Scientist: This site on a universal stress protein poses a mixed chemical problem: a strand edge offering backbone hydrogen bonds lies beside a helix bearing both greasy and charged side chains. How does a 78-residue minibinder meet both?

The target is: MFKHLLVPTDGSALSEAAIQMTVTLAMESGAKVTGLHVIPEFHVLAYGTEMIADTEERVVQATRQHADDYLAVIAKAAAQAGVECDTVATNRAHPYEAIISVAAQRNCDLIVMASHGRSGMRALLLGSETQKVLTHSQIPVLVVRQSTQAGPSSTPATASRPSPP

The starting binder is: SREEIREAFKLLLRAFRRIARPGGTLPALLHNAADGYSVEIEFRLDRQGRYAVRLRDQYGREWINATLTRAEAERLAQ

The two are predicted to dock like this:
């Protein structure tokens, strides 16, 4: 059924959980993955400071490098699972608009996002961008919530701290 | 659609069976704004190796609420 999954990332641990779930879903379905990072617009907060064109170029380059790094996490996870993957970086003031636009442009059929879970709470507070995606998307949106429980036999390879020497 | 929900449910169950550890859970929400329909999905793997599976729509109707053996969960995920 689902053939092309979109997973946005902002480099956070939450978005990395969404990446891992998306790659697992794609592996089980034979679907392709598009990874998306939305680059924030540059903002100058000080009224007495003028942005110099050279400074703006350096900020844009650093921001592009961070986008490349975040998208490389997706591409690596997909490659390790044998999942076909493309990556997209785009600049937008409103990340939800980019998410919906790229999903349409790339002909995705599912958007995968993650939220924090809370034990004992029915109404979880989704992030404002997630809520906007849910409201405006024309394709299904799957929101997976982080598990807060692990069994005694769990092996948290990335969450464990190796002992210092 | 109902077919999309069924396929998403099975796909999530296959993914959960691949990654879950005893005591682990996977809560998820599937939403389609085009028809305004949402379902809440929850999987749990207990310490005896059984799978609790739930599917509940936005109107409170529980379409699935069962505890499955490993073999039953495998068949359901197909």
């Amino acid at each position: 059924m689902f053939k092309h999954l979109l997973v946005p990332t902002d480099g956070s641990a939450l978005s990395e959980a969404a990446i891992q779930m998306t790659v697992t879903l794609a592996m089980e379905s034979g679907a392709k993955v598009t990874g998306l990072h939305v680059i924030p617009e540059f903002h100058v907060l000080a009224y007495g400071t003028e942005m110099i064109a050279d400074t703006e170029e350096r900020v844009v380059q650093a921001t592009r490098q961070h986008a490349d790094d975040y998208l490389a996490v997706i591409a690596k996870a997909a490659a390790q699972a044998g999942v076909e993957c493309d990556t997209v970086a785009t600049n937008r003031a409103h990340p939800y608009e980019a998410i919906i636009s790229v999903a349409a442009q790339r002909n995705c059929d599912l958007i995968v996002m993650a939220s924090h879970g809370r034990s004992g709470m029915r109404a979880l507070l989704l992030g404002s961008e997630t809520q906007k995606v849910l409201t405006h998307s024309q394709i299904p949106v799957l929101v997976v919530r982080q598990s807060t429980q692990a069994g005694p036999s769990s092996t948290p390879a990335t969450a464990s701290r190796p002992s210092p020497p | 659609s109902r077919e999309e929900i069924r396929e998403a449910f099975k796909l999530l169950l296959r993914a959960f069976r691949r990654i879950a550890r005893p005591g682990g859970t996977l809560p998820a929400l599937l939403h389609n704004a085009a028809d305004g329909y949402s379902v809440e999905i929850e999987f749990r793997l207990d310490r005896q190796g059984r799978y609790a599976v739930r599917l509940r729509d936005q109107y409170g109707r529980e379409w699935i609420n069962a505890t499955l053996t490993r073999a039953e969960a495998e068949r359901l995920a197909q």

Colleague: Every structure and outcome here is a computational prediction, not an assay result. The binder's first strand pairs with target Val141, Val143 and Arg145, while its first helix lies against target Thr24, Leu25 and Glu28. Each variant is compared with the parent sequence, the best binder so far.

Scientist: I'm worried p.Glu3Ile+p.Leu29Ala might wreck binding. Should I be?

Colleague: No, predicted binding is about the same, and the parent sequence stays. Binder position 29 keeps its backbone hydrogen bond to target Val143, which needs no leucine side chain. Position 3 loses only a glancing contact with target Met1.

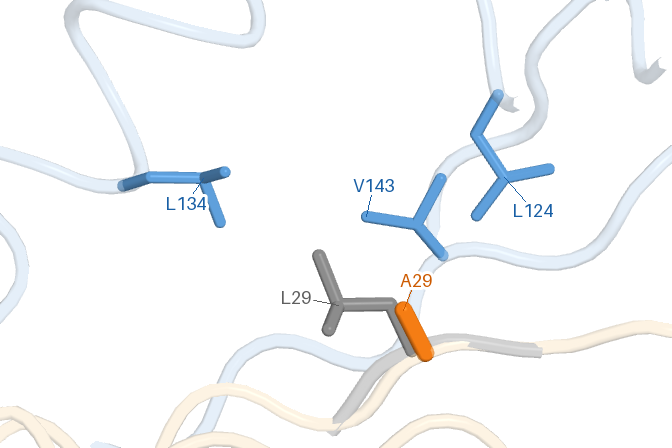
Binder p.Leu29Ala near target Leu124, Leu134 and Val143, with the old side chain gray, the new one orange and target residues blue. Each close-up shows one of several predicted models, with close polar atoms joined by dashes; the text follows the consensus of the predictions, so the two can differ.

Scientist: Describe the binding consequence of p.Arg14Val+p.Asn32Met.

Colleague: Decline, predicted to be large. The variant has no reliable placement on the target. Valine cannot make binder Arg14's salt bridge to target Glu28, a plausible cause, though the mutation at strand position 32 may contribute.

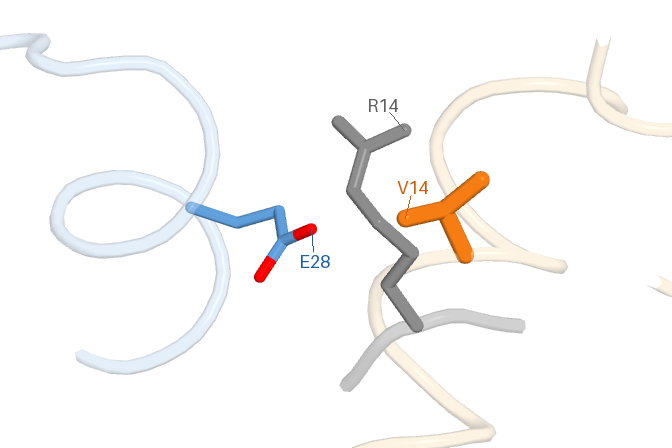
Binder p.Arg14Val beside target Glu28.

Scientist: Is p.Leu12Ile+p.Glu40Arg predicted to be the better binder?

Colleague: Yes, predicted better, and both mutations carry forward. Helix residue Ile12 keeps target Leu142 but leaves Leu25. The binder shifts, bringing its Ala15 against target Leu25 and its Arg18 and Ile19 against target Thr24. Arg40, on the binder's second strand, only grazes the target. The helix may sit better, but neither mutation can take sole credit.

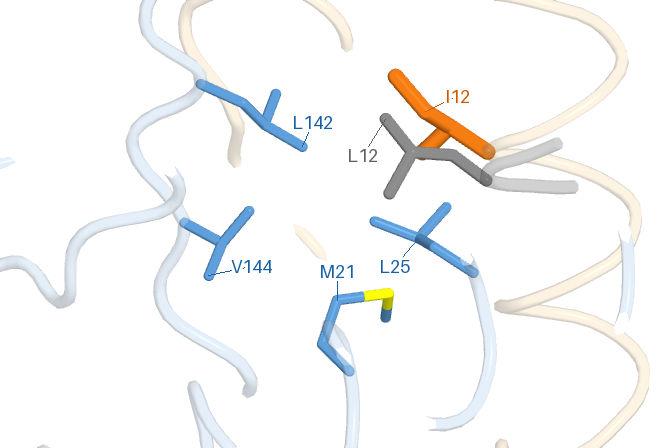
Binder p.Leu12Ile among target Met21, Leu25, Leu142 and Val144.

Scientist: How should p.Ile19His+p.Thr25Asp rank against the parent sequence?

Colleague: Far below it in predicted binding. Binder position 25 trades a backbone hydrogen bond with target Ser147 for a salt bridge to target Arg145, while His19 keeps target Thr24 but loses Gln146. The binder moves, and its Ala15 and Arg18 lose packing. The new charge pair apparently cannot compensate.

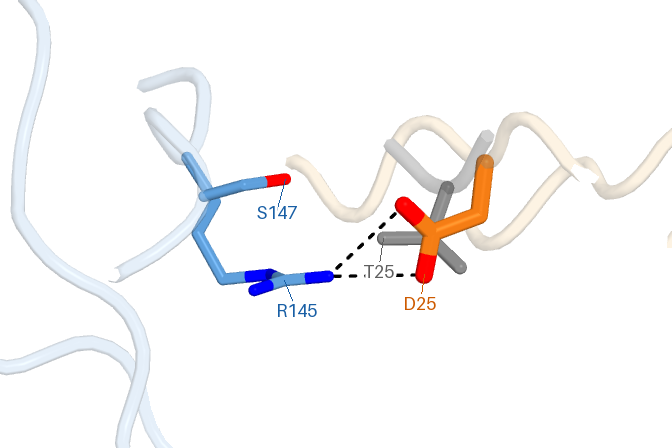
Binder p.Thr25Asp with target Arg145 and Ser147.

Scientist: Is p.Leu11Ala+p.His31Trp an upgrade?

Colleague: No, it's a large predicted downgrade. Binder Leu11 nestles against target Leu25, Glu28 and Ser29, a patch alanine scarcely reaches. Binder Trp31 retains its backbone bond to target Val141 and adds packing there. I suspect the lost leucine, although tryptophan's bulk could also cost something.

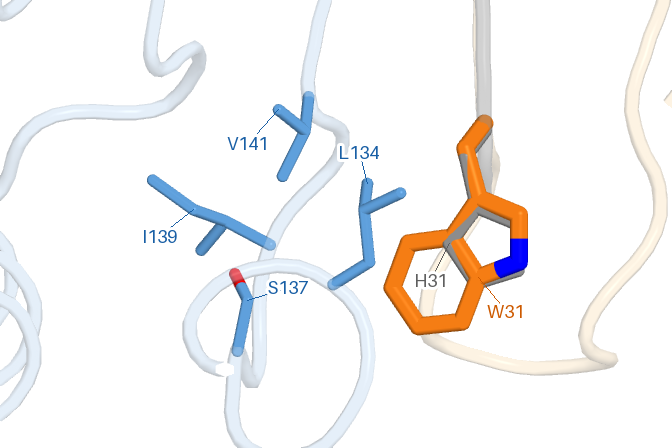
Binder p.His31Trp near target Leu134, Ser137, Ile139 and Val141.

Scientist: What's the effect of p.Leu29Ile+p.Ala52Ser?

Colleague: Negative, and strongly so in the prediction. Binder Ile29 keeps the backbone bond to target Val143, position 52 stays off the interface, and binder Glu42 loses target Met121. Those contacts hardly explain so large a drop.

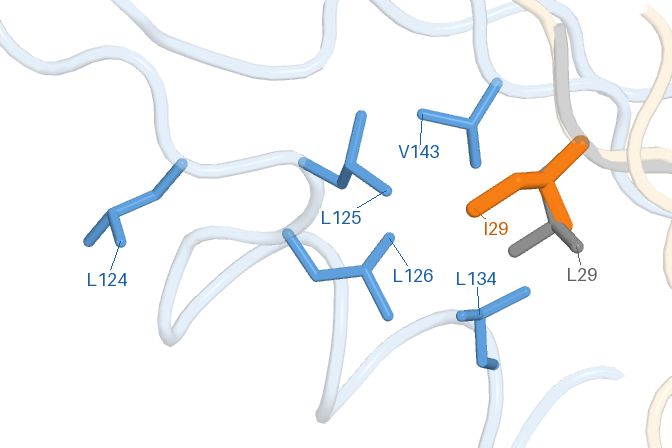
Binder p.Leu29Ile among target Leu124, Leu126, Leu134 and Val143.

Scientist: Should I worry about p.Arg18Asn+p.Leu30Phe?

Colleague: Yes, binding is predicted to worsen greatly. The shorter Asn18 gives up the salt bridge to target Glu28 and most contact with target Thr24 and Met27. Binder Phe30 reaches beyond target Leu142 to Phe2 and Pro140, but the binder shifts and sheds packing elsewhere. Either lost reach or added bulk could be responsible.

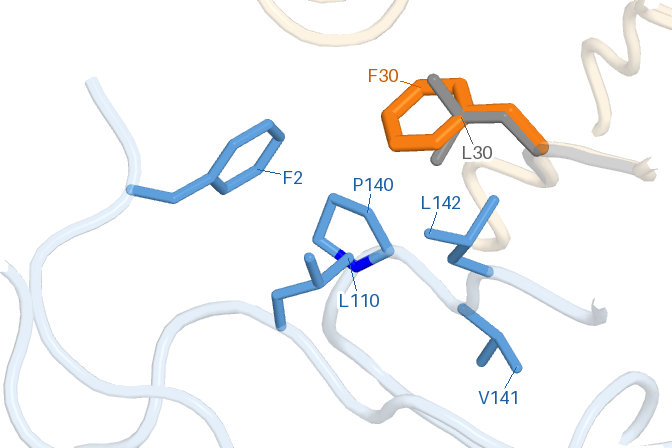
Binder p.Leu30Phe near target Phe2, Pro140 and Leu142.

Scientist: A verdict on p.Arg18His+p.Glu42Phe?

Colleague: Improvement, as predicted, so both join the parent sequence. Binder His18 still rests on target Thr24 and Met27, without the salt bridge. Binder position 42 loses target Met121, while Ala8 regains target Phe2. The bridge from position 18 looks dispensable, but the source of the gain is unclear.

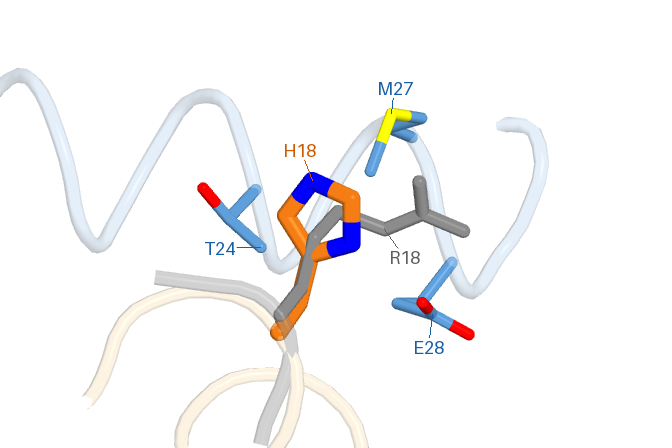
Binder p.Arg18His with target Thr24, Met27 and Glu28.

Scientist: Does p.His18Arg+p.Leu26Arg make the better binder?

Colleague: No, it's predicted worse. Arg18 restores the bridge to target Glu28, but strand residue Arg26 abandons leucine's packing against target Met21, Val144 and Gln146. A charged group probably suits that largely nonpolar patch poorly.

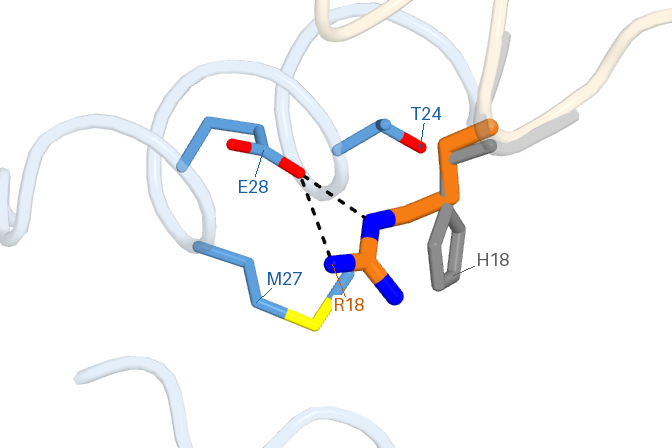
Binder p.His18Arg with target Thr24, Met27 and Glu28.

Scientist: Where does p.Arg14Met+p.Arg47Glu rank?

Colleague: Far below the parent sequence in the predictions, with no dependable bound arrangement. Methionine is long but lacks the charge to pair with target Glu28, and binder loop residue Arg47 has no lasting target contact to lose. Suspicion again falls on removing Arg14, though it isn't isolated.

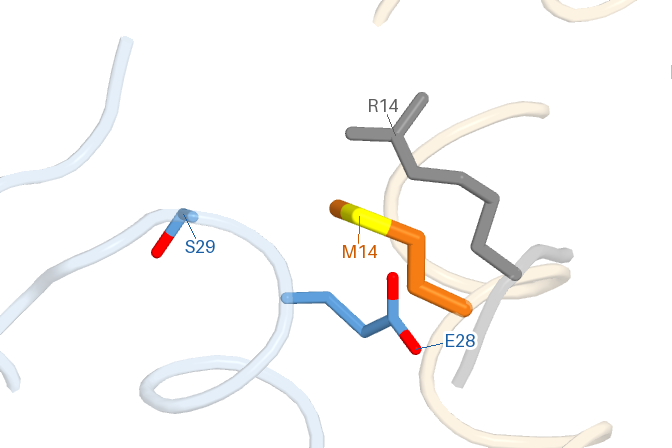
Binder p.Arg14Met, overlaid on the parent sequence's pose, near target Glu28 and Ser29.

Scientist: Would p.Leu26Arg+p.Leu29Ile be an upgrade?

Colleague: No, a steep predicted downgrade. The complex is too uncertain for reading new contacts. Both mutations alter the binder's pairing strand, and each appears in an earlier weaker variant, so their costs may combine.

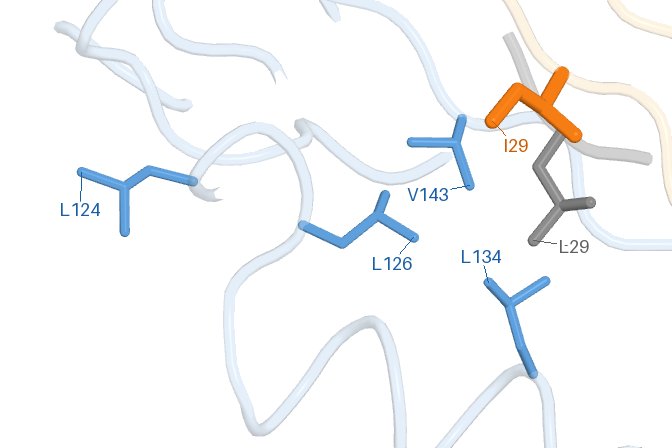
Binder p.Leu29Ile near target Leu124, Leu126, Leu134 and Val143.

Scientist: And the effect of p.Ile19Lys+p.Leu29His, briefly?

Colleague: Strongly negative for predicted binding, with no trustworthy docking. In the parent sequence, Ile19 lies against target Met21 and Thr24, and Leu29 pairs with target Val143. Polar replacements may fit these greasy surroundings badly, but their effects can't be separated.

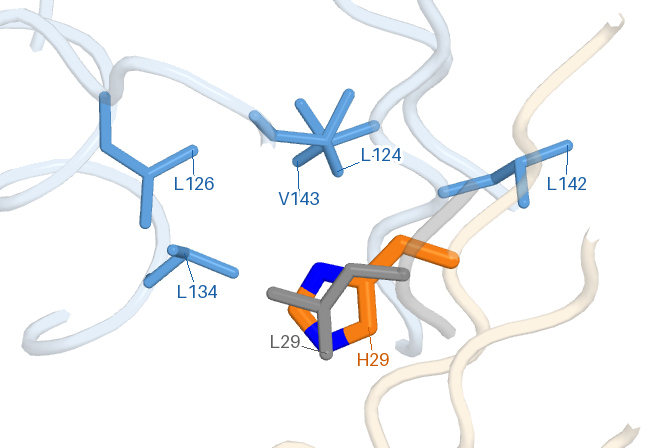
Binder p.Leu29His, overlaid on the parent sequence's pose, near target Leu124, Leu134 and Val143.

Scientist: Might p.Pro27Leu+p.Asp35Glu damage binding?

Colleague: No, it's expected to enhance it, and both mutations are kept. Binder Leu27 preserves the backbone bond to target Arg145 and lies along the target loop at Arg122, Ala123 and Leu124. Binder Glu35 makes no persistent contact. Loop packing or relief from proline's constrained backbone could help, though position 35 can't be excluded.

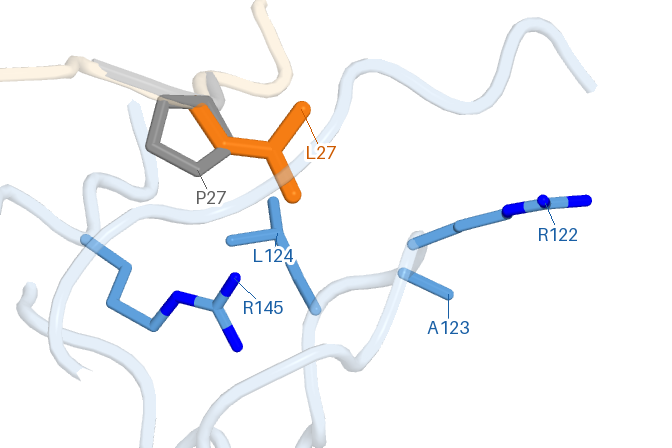
Binder p.Pro27Leu with target Arg122, Ala123, Leu124 and Arg145.

Scientist: Sum up the binding consequence of p.Ile12Thr+p.Pro22Tyr.

Colleague: Essentially none is predicted, so neither is kept. The smaller, polar Thr12 only brushes target Leu142, while binder loop residue Tyr22 meets target Ala150, Gly151 and Pro152. A loss and a gain may cancel, or both may matter little.

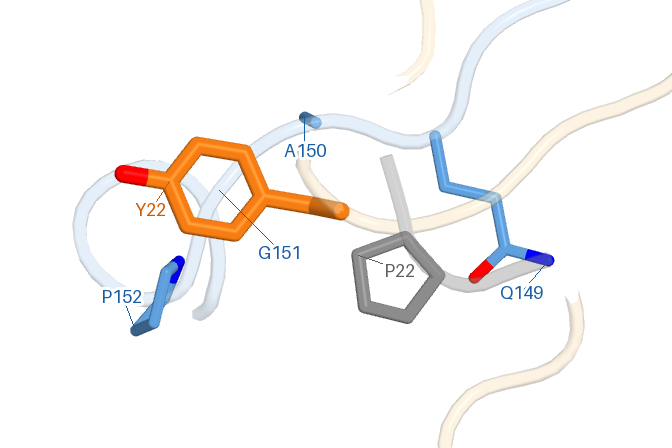
Binder p.Pro22Tyr beside target Gln149, Ala150, Gly151 and Pro152.

Scientist: Is p.Gly24Asp+p.Asn32Phe predicted to bind better?

Colleague: No, comparably, and the parent sequence stands. Binder Asp24 adds hydrogen bonds to target Gln146 and Thr148, and Phe32 rests on target Pro140 as asparagine does. The new bonds may merely replace bonds to water.

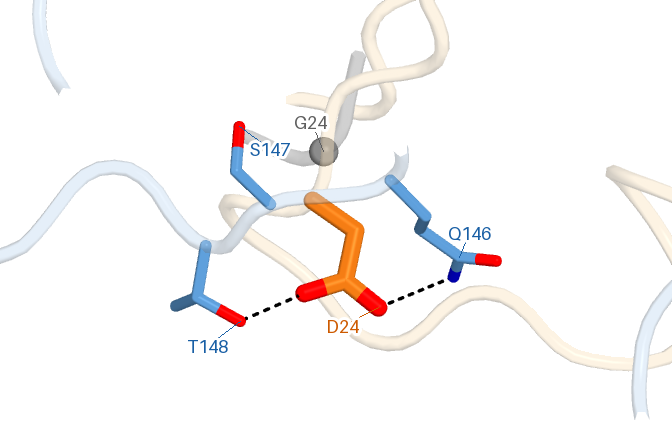
Binder p.Gly24Asp beside target Gln146, Ser147 and Thr148.

Scientist: How does p.Leu27Phe+p.Glu62Tyr rank?

Colleague: Level with the parent sequence in predicted binding, so it isn't adopted. Binder Phe27 keeps the backbone bond and leans on target Leu124 and Arg145, leaving target Arg122 and Ala123. Binder Tyr62 stays off the interface. Leucine's exact fit seems unnecessary.

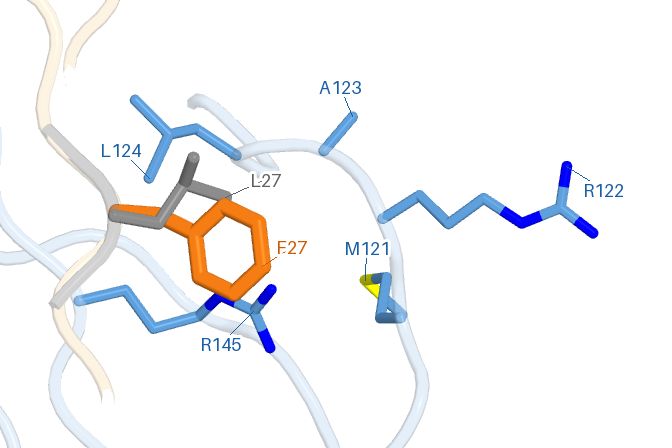
Binder p.Leu27Phe near target Arg122, Ala123, Leu124 and Arg145.

Scientist: Is p.His18Arg+p.Ile19Phe an upgrade?

Colleague: No, it's a predicted sideways move, and isn't retained. Binder Arg18 regains the bridge to target Glu28, while Phe19 loses target Met21 and just skims Thr24. Again, restoring that bridge brings no evident net benefit.

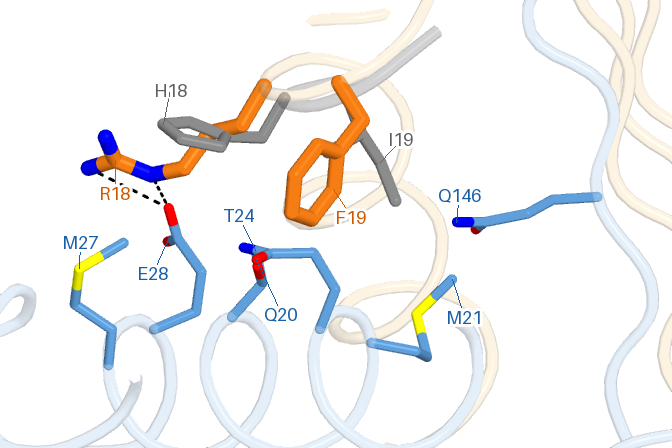
Binder p.His18Arg+p.Ile19Phe near target Met21, Thr24, Met27 and Glu28.

Scientist: What does p.Ile19Glu+p.Leu27Glu do?

Colleague: Neutral is the prediction, leaving the parent sequence in place. Binder Glu19 hydrogen-bonds to target Thr24, and Glu27 keeps target Leu124 and the backbone bond to target Arg145. Neither position seems to require a hydrophobic residue. With leucine, phenylalanine and glutamate all serving at 27, any advantage over proline may lie in the backbone.

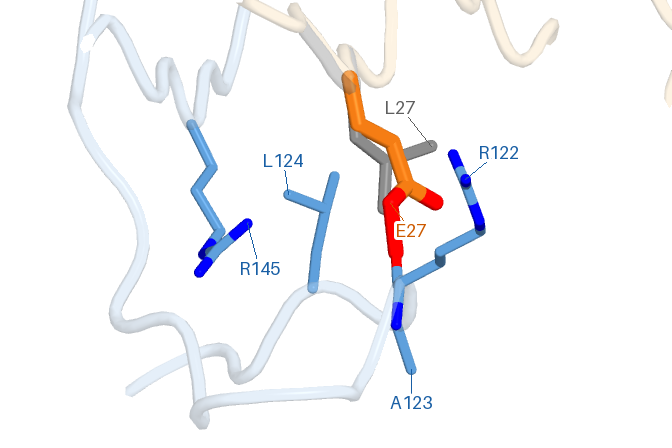
Binder p.Leu27Glu with target Arg122, Ala123, Leu124 and Arg145.

Scientist: Which design comes out best overall?

Colleague: The one carrying p.Leu12Ile+p.Arg18His+p.Pro27Leu+p.Asp35Glu+p.Glu40Arg+p.Glu42Phe. It is predicted to bind far better than the starting design, with a confidently modelled interface.

Its sequence is: SREEIREAFKLILRAFRHIARPGGTLLALLHNAAEGYSVRIFFRLDRQGRYAVRLRDQYGREWINATLTRAEAERLAQ

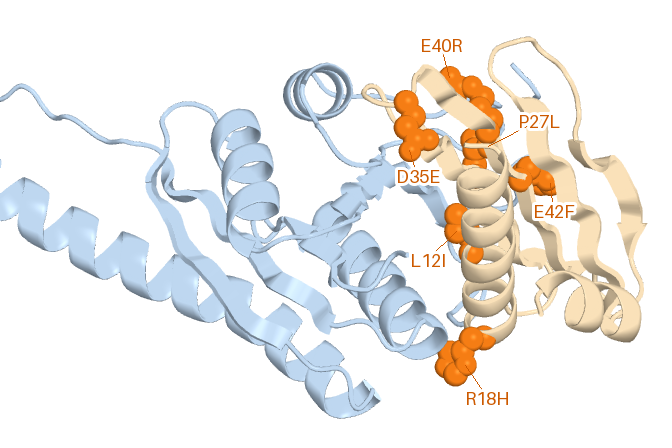
The whole final complex, with the target pale blue, the binder pale orange and side chains that differ from the start as orange spheres.

Scientist: So what does this target want from a binder?

Colleague: The predictions favor a paired strand backed by a close-fitting helix, though the paired mutations make each residue's role an inference. Binder positions 25, 27, 29 and 31 make backbone bonds to target Ser147, Arg145, Val143 and Val141. Along that strand, they favor Leu26 against target Met21 and Val144, Leu30 against target Leu142, and a replacement for proline at 27. Position 29 accepts leucine or alanine, whereas every variant with isoleucine or histidine there fares much worse.

On the binder helix, they favor nonpolar Leu11 against target Leu25, positive Arg14 opposite target Glu28, and histidine or arginine at 18 to reach target Thr24 and Met27. They argue against shrinking Leu11, neutralizing Arg14 or putting arginine at 26, and suggest caution with aspartate at 25 or bigger rings at 30 and 31. Preserving the strand pairing and its neighboring packing appears to matter more than adding contacts at the rim.